# Shaping a minibinder against an archaeal winged helix domain

A methionine, long, flexible and hydrophobic, sat one residue from the end of the target, where side chains from two binder helices gathered around it. The target was an ArnR1-like winged helix-turn-helix domain-containing protein from a Candidatus Bathyarchaeota archaeon, and the binder was a three-helix protein of 64 residues.

Target sequence: MAVNKSSGNSHRGRLDIISDILEASRRKVRKTQLMYRCNLSFKQVEHYLGFLLERKLLCHVDGDPCTFKITSKGERFLQAYKSLLRLMG

Starting binder: NEEEEEEDLEKLIKLFKKLRKNNPKEAAEVLLKIVKAIKKRFPGSKFGKILDEFLEFIEEFKKL

That methionine, Met88, lay at one end of a largely hydrophobic surface running past Leu84, Tyr81 and Phe77 to Leu15, Ile18 and Phe51, with arginines along its edges. Each round mutated the best design so far and was compared with it. All structures and effects described here were computed, by predicting each complex and scoring its interface, and none was measured.

## The Met88 patch and the first loop

Round 1 tried L31E, and the predicted effect was negative. Leu31, on the binder's second helix, had rested against the target's Tyr81 and Met88. With glutamate there, the complex could not be modelled reliably. A charged carboxylate is costly to bury, which probably made it a poor match for these neighbours.

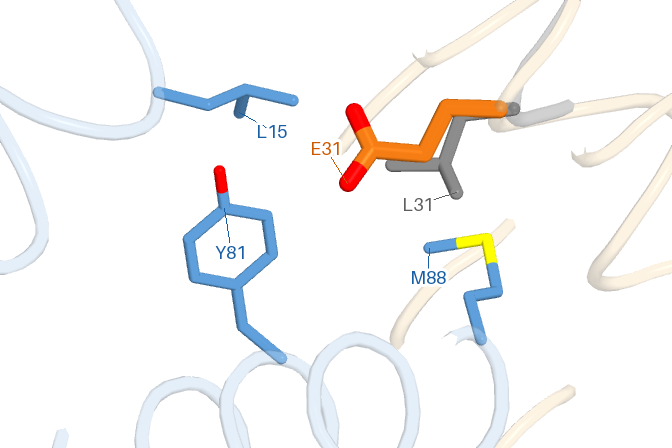
L31E, laid onto the earlier design's pose near target Leu15, Tyr81 and Met88, with the old side chain gray, the new one orange and target residues blue. Throughout, dashed lines are the polar contacts of just the one model drawn; some don't hold up in repeat predictions, and the text doesn't count them.

In round 2, K21N ranked higher and became the best design so far. Lys21, in the loop after the binder's first helix, had only grazed the target's His11. Asparagine also brushed Arg12, Gly13 and Asp16. Removing a positive charge near Arg12 may have helped, but such faint contacts did not settle the cause.

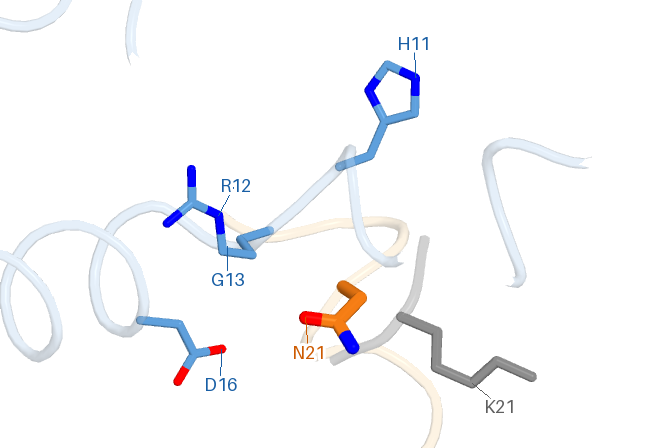
K21N beside target His11, Arg12, Gly13 and Asp16.

## The hydrophobic face, from Leu84 to Phe51

L51F, in round 3, scored level with the best design so far and was not kept. Leu51, on the binder's third helix, had touched the target's Leu84. Phenylalanine reached Ala80 as well, and binder Phe16 picked up target Leu85. There seemed to be room for a ring, but no reward for it.

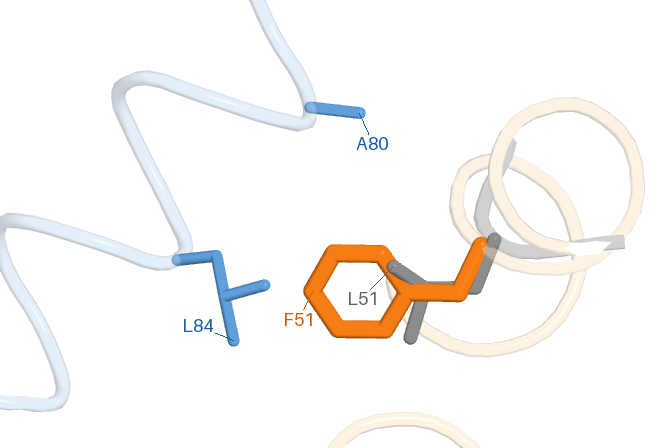
L51F with target Ala80 and Leu84.

Round 4 brought F61V and a predicted gain, so it was carried forward. Valine met the same target residues as phenylalanine had: Arg14, Leu15, Ile18 and Phe51. Elsewhere, binder Phe57 reached target Leu15, and binder Glu53 replaced Phe54 against target Phe77. The smaller hydrophobic side chain may have let the third helix settle more comfortably.

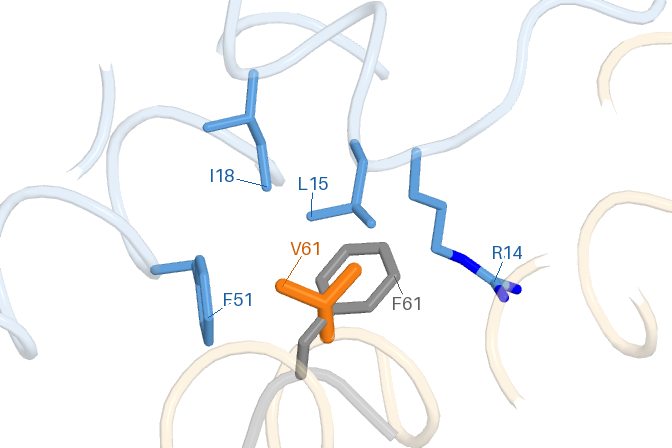
F61V among target Arg14, Leu15, Ile18 and Phe51.

F16L scored far below the best design so far in round 5. Phe16, on the binder's first helix, had lain across the target's Leu85 and Met88, and the leucine variant had no dependable placement. Since leucine is also hydrophobic, the ring's size or flat shape probably mattered.

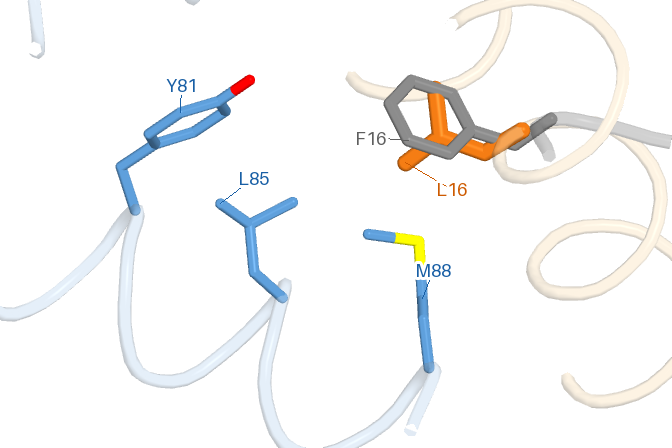
F16L near target Tyr81, Leu85 and Met88.

Round 6 combined F16L/F54V, for a large predicted loss. Binder Phe54 had contacted the target's Tyr81 and Leu84, and with both rings gone the docking was uncertain. F16L alone had already done similar damage, so this revealed little about valine at position 54.

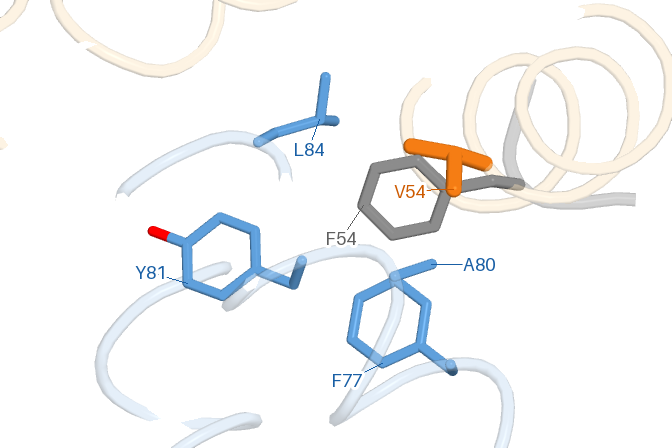
F54V near target Phe77, Ala80, Tyr81 and Leu84.

## The third helix and the binder's tail

In round 7, E60V left the ranking essentially unchanged and was set aside. Binder Glu60 had leaned on the target's Phe51 and Arg55, forming a salt bridge with the arginine. Valine kept both neighbours without the charge pairing. Either the bridge was worth little, as is common near solvent, or hydrophobic contact made up for it.

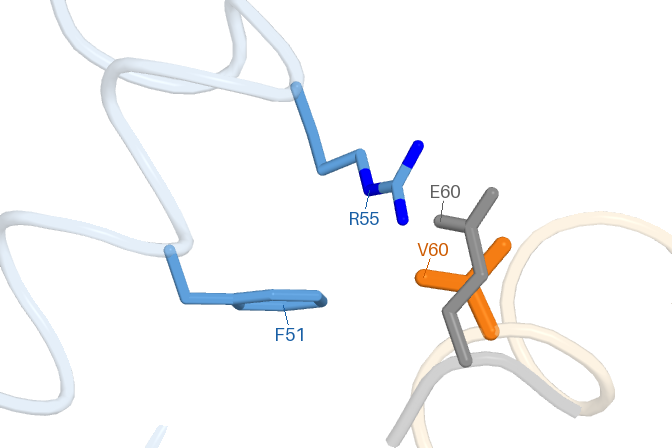
E60V beside target Phe51 and Arg55.

L64Q, in round 8, was expected to reduce affinity. The binder's terminal Leu64 had nestled among the target's Arg14, His47, Tyr48 and Phe51, its backbone hydrogen-bonded to His47. Glutamine retained Arg14 and Phe51 but lost the rest, hydrogen bond included. A polar amide apparently suited this aromatic corner less well than leucine.

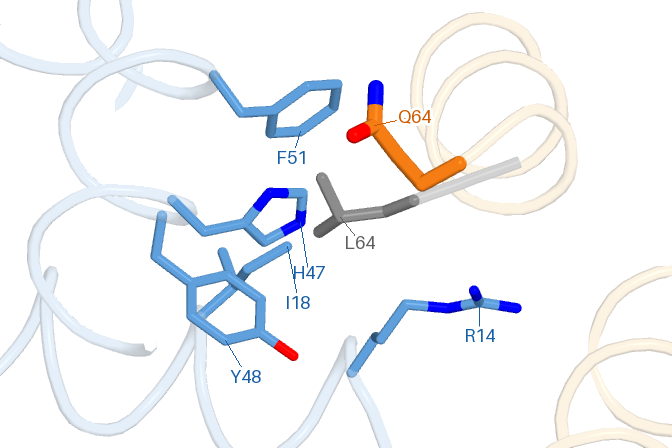
L64Q with target Arg14, Ile18, His47, Tyr48 and Phe51.

Round 9 tested F54H/V61T, which ranked far lower. No trustworthy complex emerged. Both mutations roughly preserved shape while adding polarity, at binder position 54 against target Tyr81 and Leu84, and at position 61 against Leu15, Ile18 and Phe51. Burying polar groups without partners was a likely cost, though neither mutation could be blamed alone.

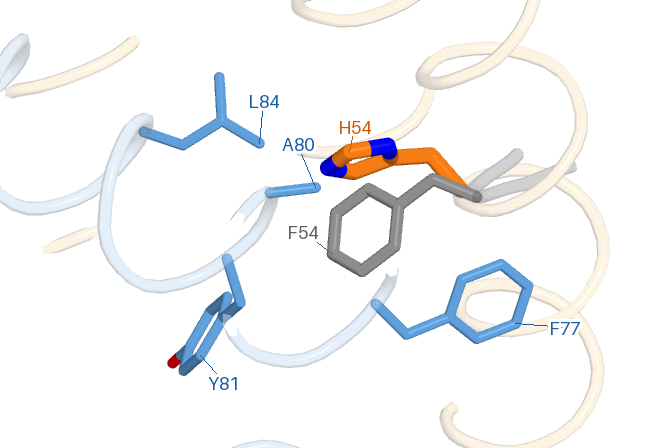
F54H, laid onto the earlier design's pose near target Phe77, Ala80, Tyr81 and Leu84.

## The two ends of the interface

For K17S in round 10, the predicted effect was negative. Binder Lys17 had lain along the target's Met88 and hydrogen-bonded to the backbone of Met88 and Gly89. Serine made only glancing contact with Met88. Lysine's reach and positive charge suit the exposed carbonyls at the end of a helix, and serine was probably too short to substitute.

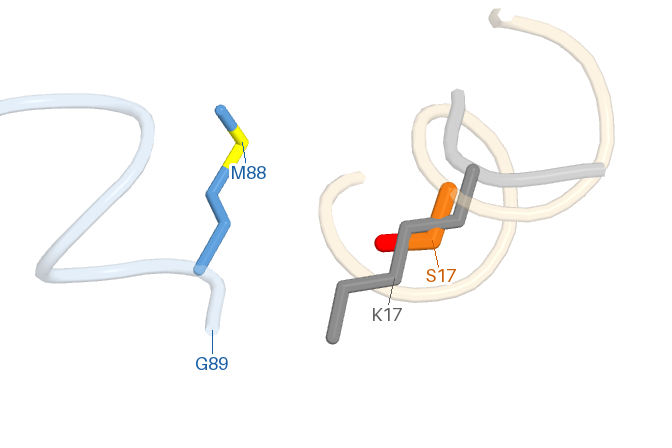
K17S beside target Met88 and Gly89.

Round 11 paired N21I/I38V, with no appreciable predicted effect, and neither was kept. Binder position 21 lost its faint touch on the target's His11. At position 38, isoleucine had skimmed target Leu84 and Leu87, whereas valine skimmed only Leu87. Both positions looked peripheral, and the earlier gain at 21 may have owed more to removing lysine than to adding asparagine.

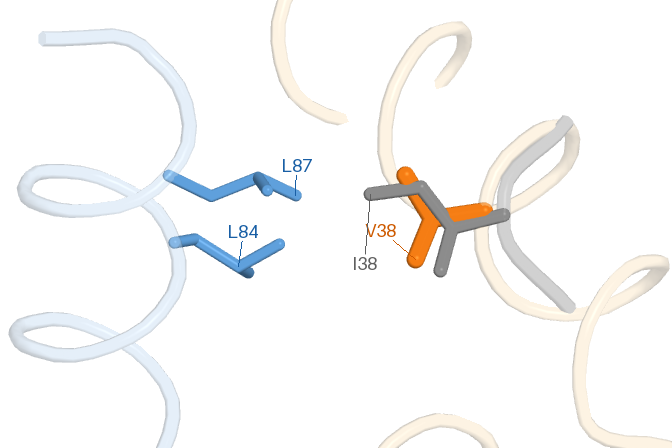
I38V near target Leu84 and Leu87.

K25M/F54W/L64I produced a predicted loss in round 12. Binder Met25, like the lysine before it, hardly reached the target's Arg14. Trp54 kept target Tyr81 and Leu84, added Phe77 and Ala80, and hydrogen-bonded to the Phe77 backbone. Ile64 preserved the backbone hydrogen bond to target His47 but no longer nestled against that residue. Crowding by tryptophan or a poorer fit of isoleucine could have been responsible, but the round did not separate the mutations.

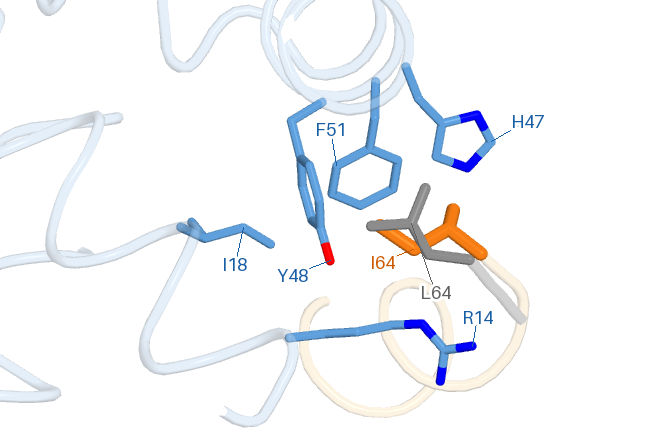
L64I with target Arg14, Ile18, His47, Tyr48 and Phe51.

## Around Arg14 and Leu15

In round 13, K25T ranked about the same and was not adopted. Threonine turned the binder's marginal contact with target Arg14 into a hydrogen bond. At an exposed edge, such a bond may simply replace one with water.

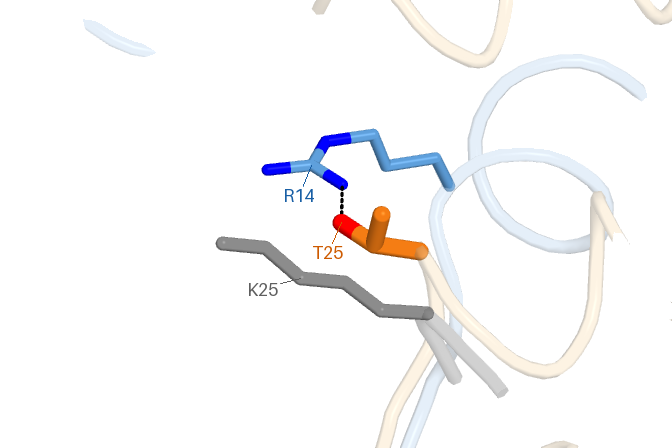
K25T beside target Arg14.

Round 14 introduced E7R/N23D/A28F, which scored above the best design so far and took its place. Binder positions 7 and 23 had no lasting contact with the target before or after. Ala28 had none either, but Phe28 reached from the second helix to target Leu15, which binder Phe57 now left. Binder Phe54 also regained target Phe77 from Glu53. The new ring against leucine was the most visible explanation, although the charge changes could have contributed.

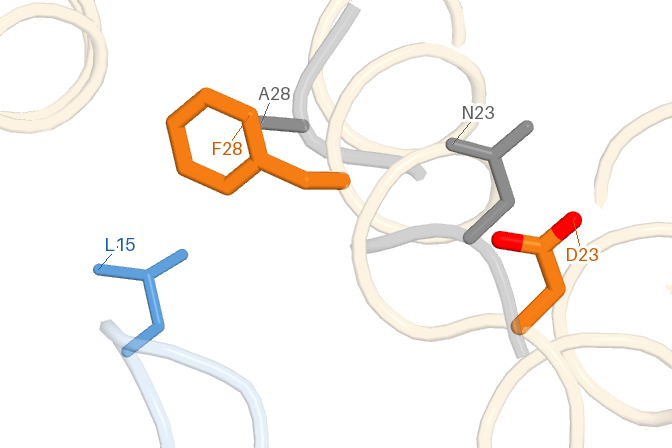
A28F and N23D, with target Leu15.

D52E, in round 15, was predicted to be neutral and was dropped. Neither acidic side chain engaged the target. Binder Pro24 gained contact with target Arg12, and binder Glu53 with target Phe77, without evident benefit.

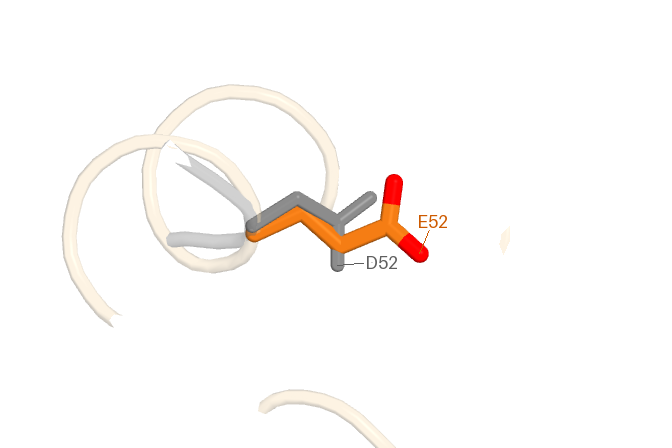
D52E, with no target residue close enough to be drawn.

Round 16 made F47L/I58A, a pair expected to enhance affinity greatly, and both were kept. Binder position 47 stayed clear of the target, while alanine at 58 gave up isoleucine's contact with target Leu15. Binder Leu31 exchanged target Leu84 for Tyr81, and binder Lys17 lost its hydrogen bond to target Gly89. These contacts did not explain the gain. Smaller side chains may have eased crowding within the binder, perhaps around the recently added Phe28, but neither mutation was tested alone.

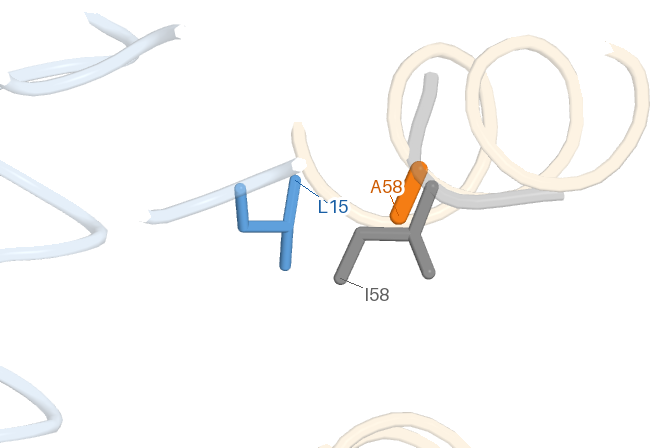
I58A near target Leu15.

## The resulting complex

The best design overall came from round 16 and carried E7R/K21N/N23D/A28F/F47L/I58A/F61V. It ranked far higher than the start, and its interface was predicted with confidence.

Final binder: NEEEEERDLEKLIKLFKKLRNNDPKEAFEVLLKIVKAIKKRFPGSKLGKILDEFLEFAEEVKKL

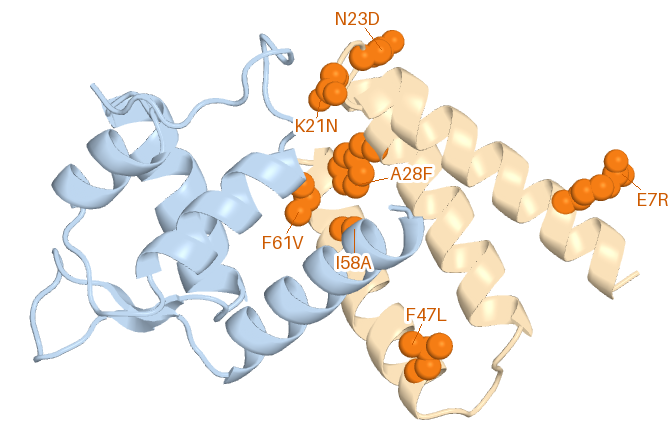
The whole final complex, with the target pale blue, the binder pale orange and side chains that differ from the start as orange spheres.

## What this target wants from a binder

The predictions favored a hydrophobic enclosure for the target's Met88, built from binder Ile13, Phe16, Leu31 and Ile34. Position 16 did best with its aromatic ring, 31 with leucine, and 17 with a long lysine reaching the target's backbone.

Across the middle, the best model placed binder Phe54 against target Phe77, Tyr81 and Leu84, and binder Phe57 against Ile18, Phe51 and Phe77, although position 57 was never varied. At the far end, the predictions favored a compact hydrophobic valine at 61 and leucine at 64. Phe28 covering target Leu15 and the smaller Leu47 and Ala58 were also favored, though only as parts of combined mutations.

The predictions argued against charged or polar groups on the hydrophobic face, and against shortening Phe16 or Lys17. They were largely indifferent to a larger side chain at 51, a new hydrogen bond at 25 or the salt bridge at 60. On this surface, a well-fitted side chain appeared to count for more than extra contacts.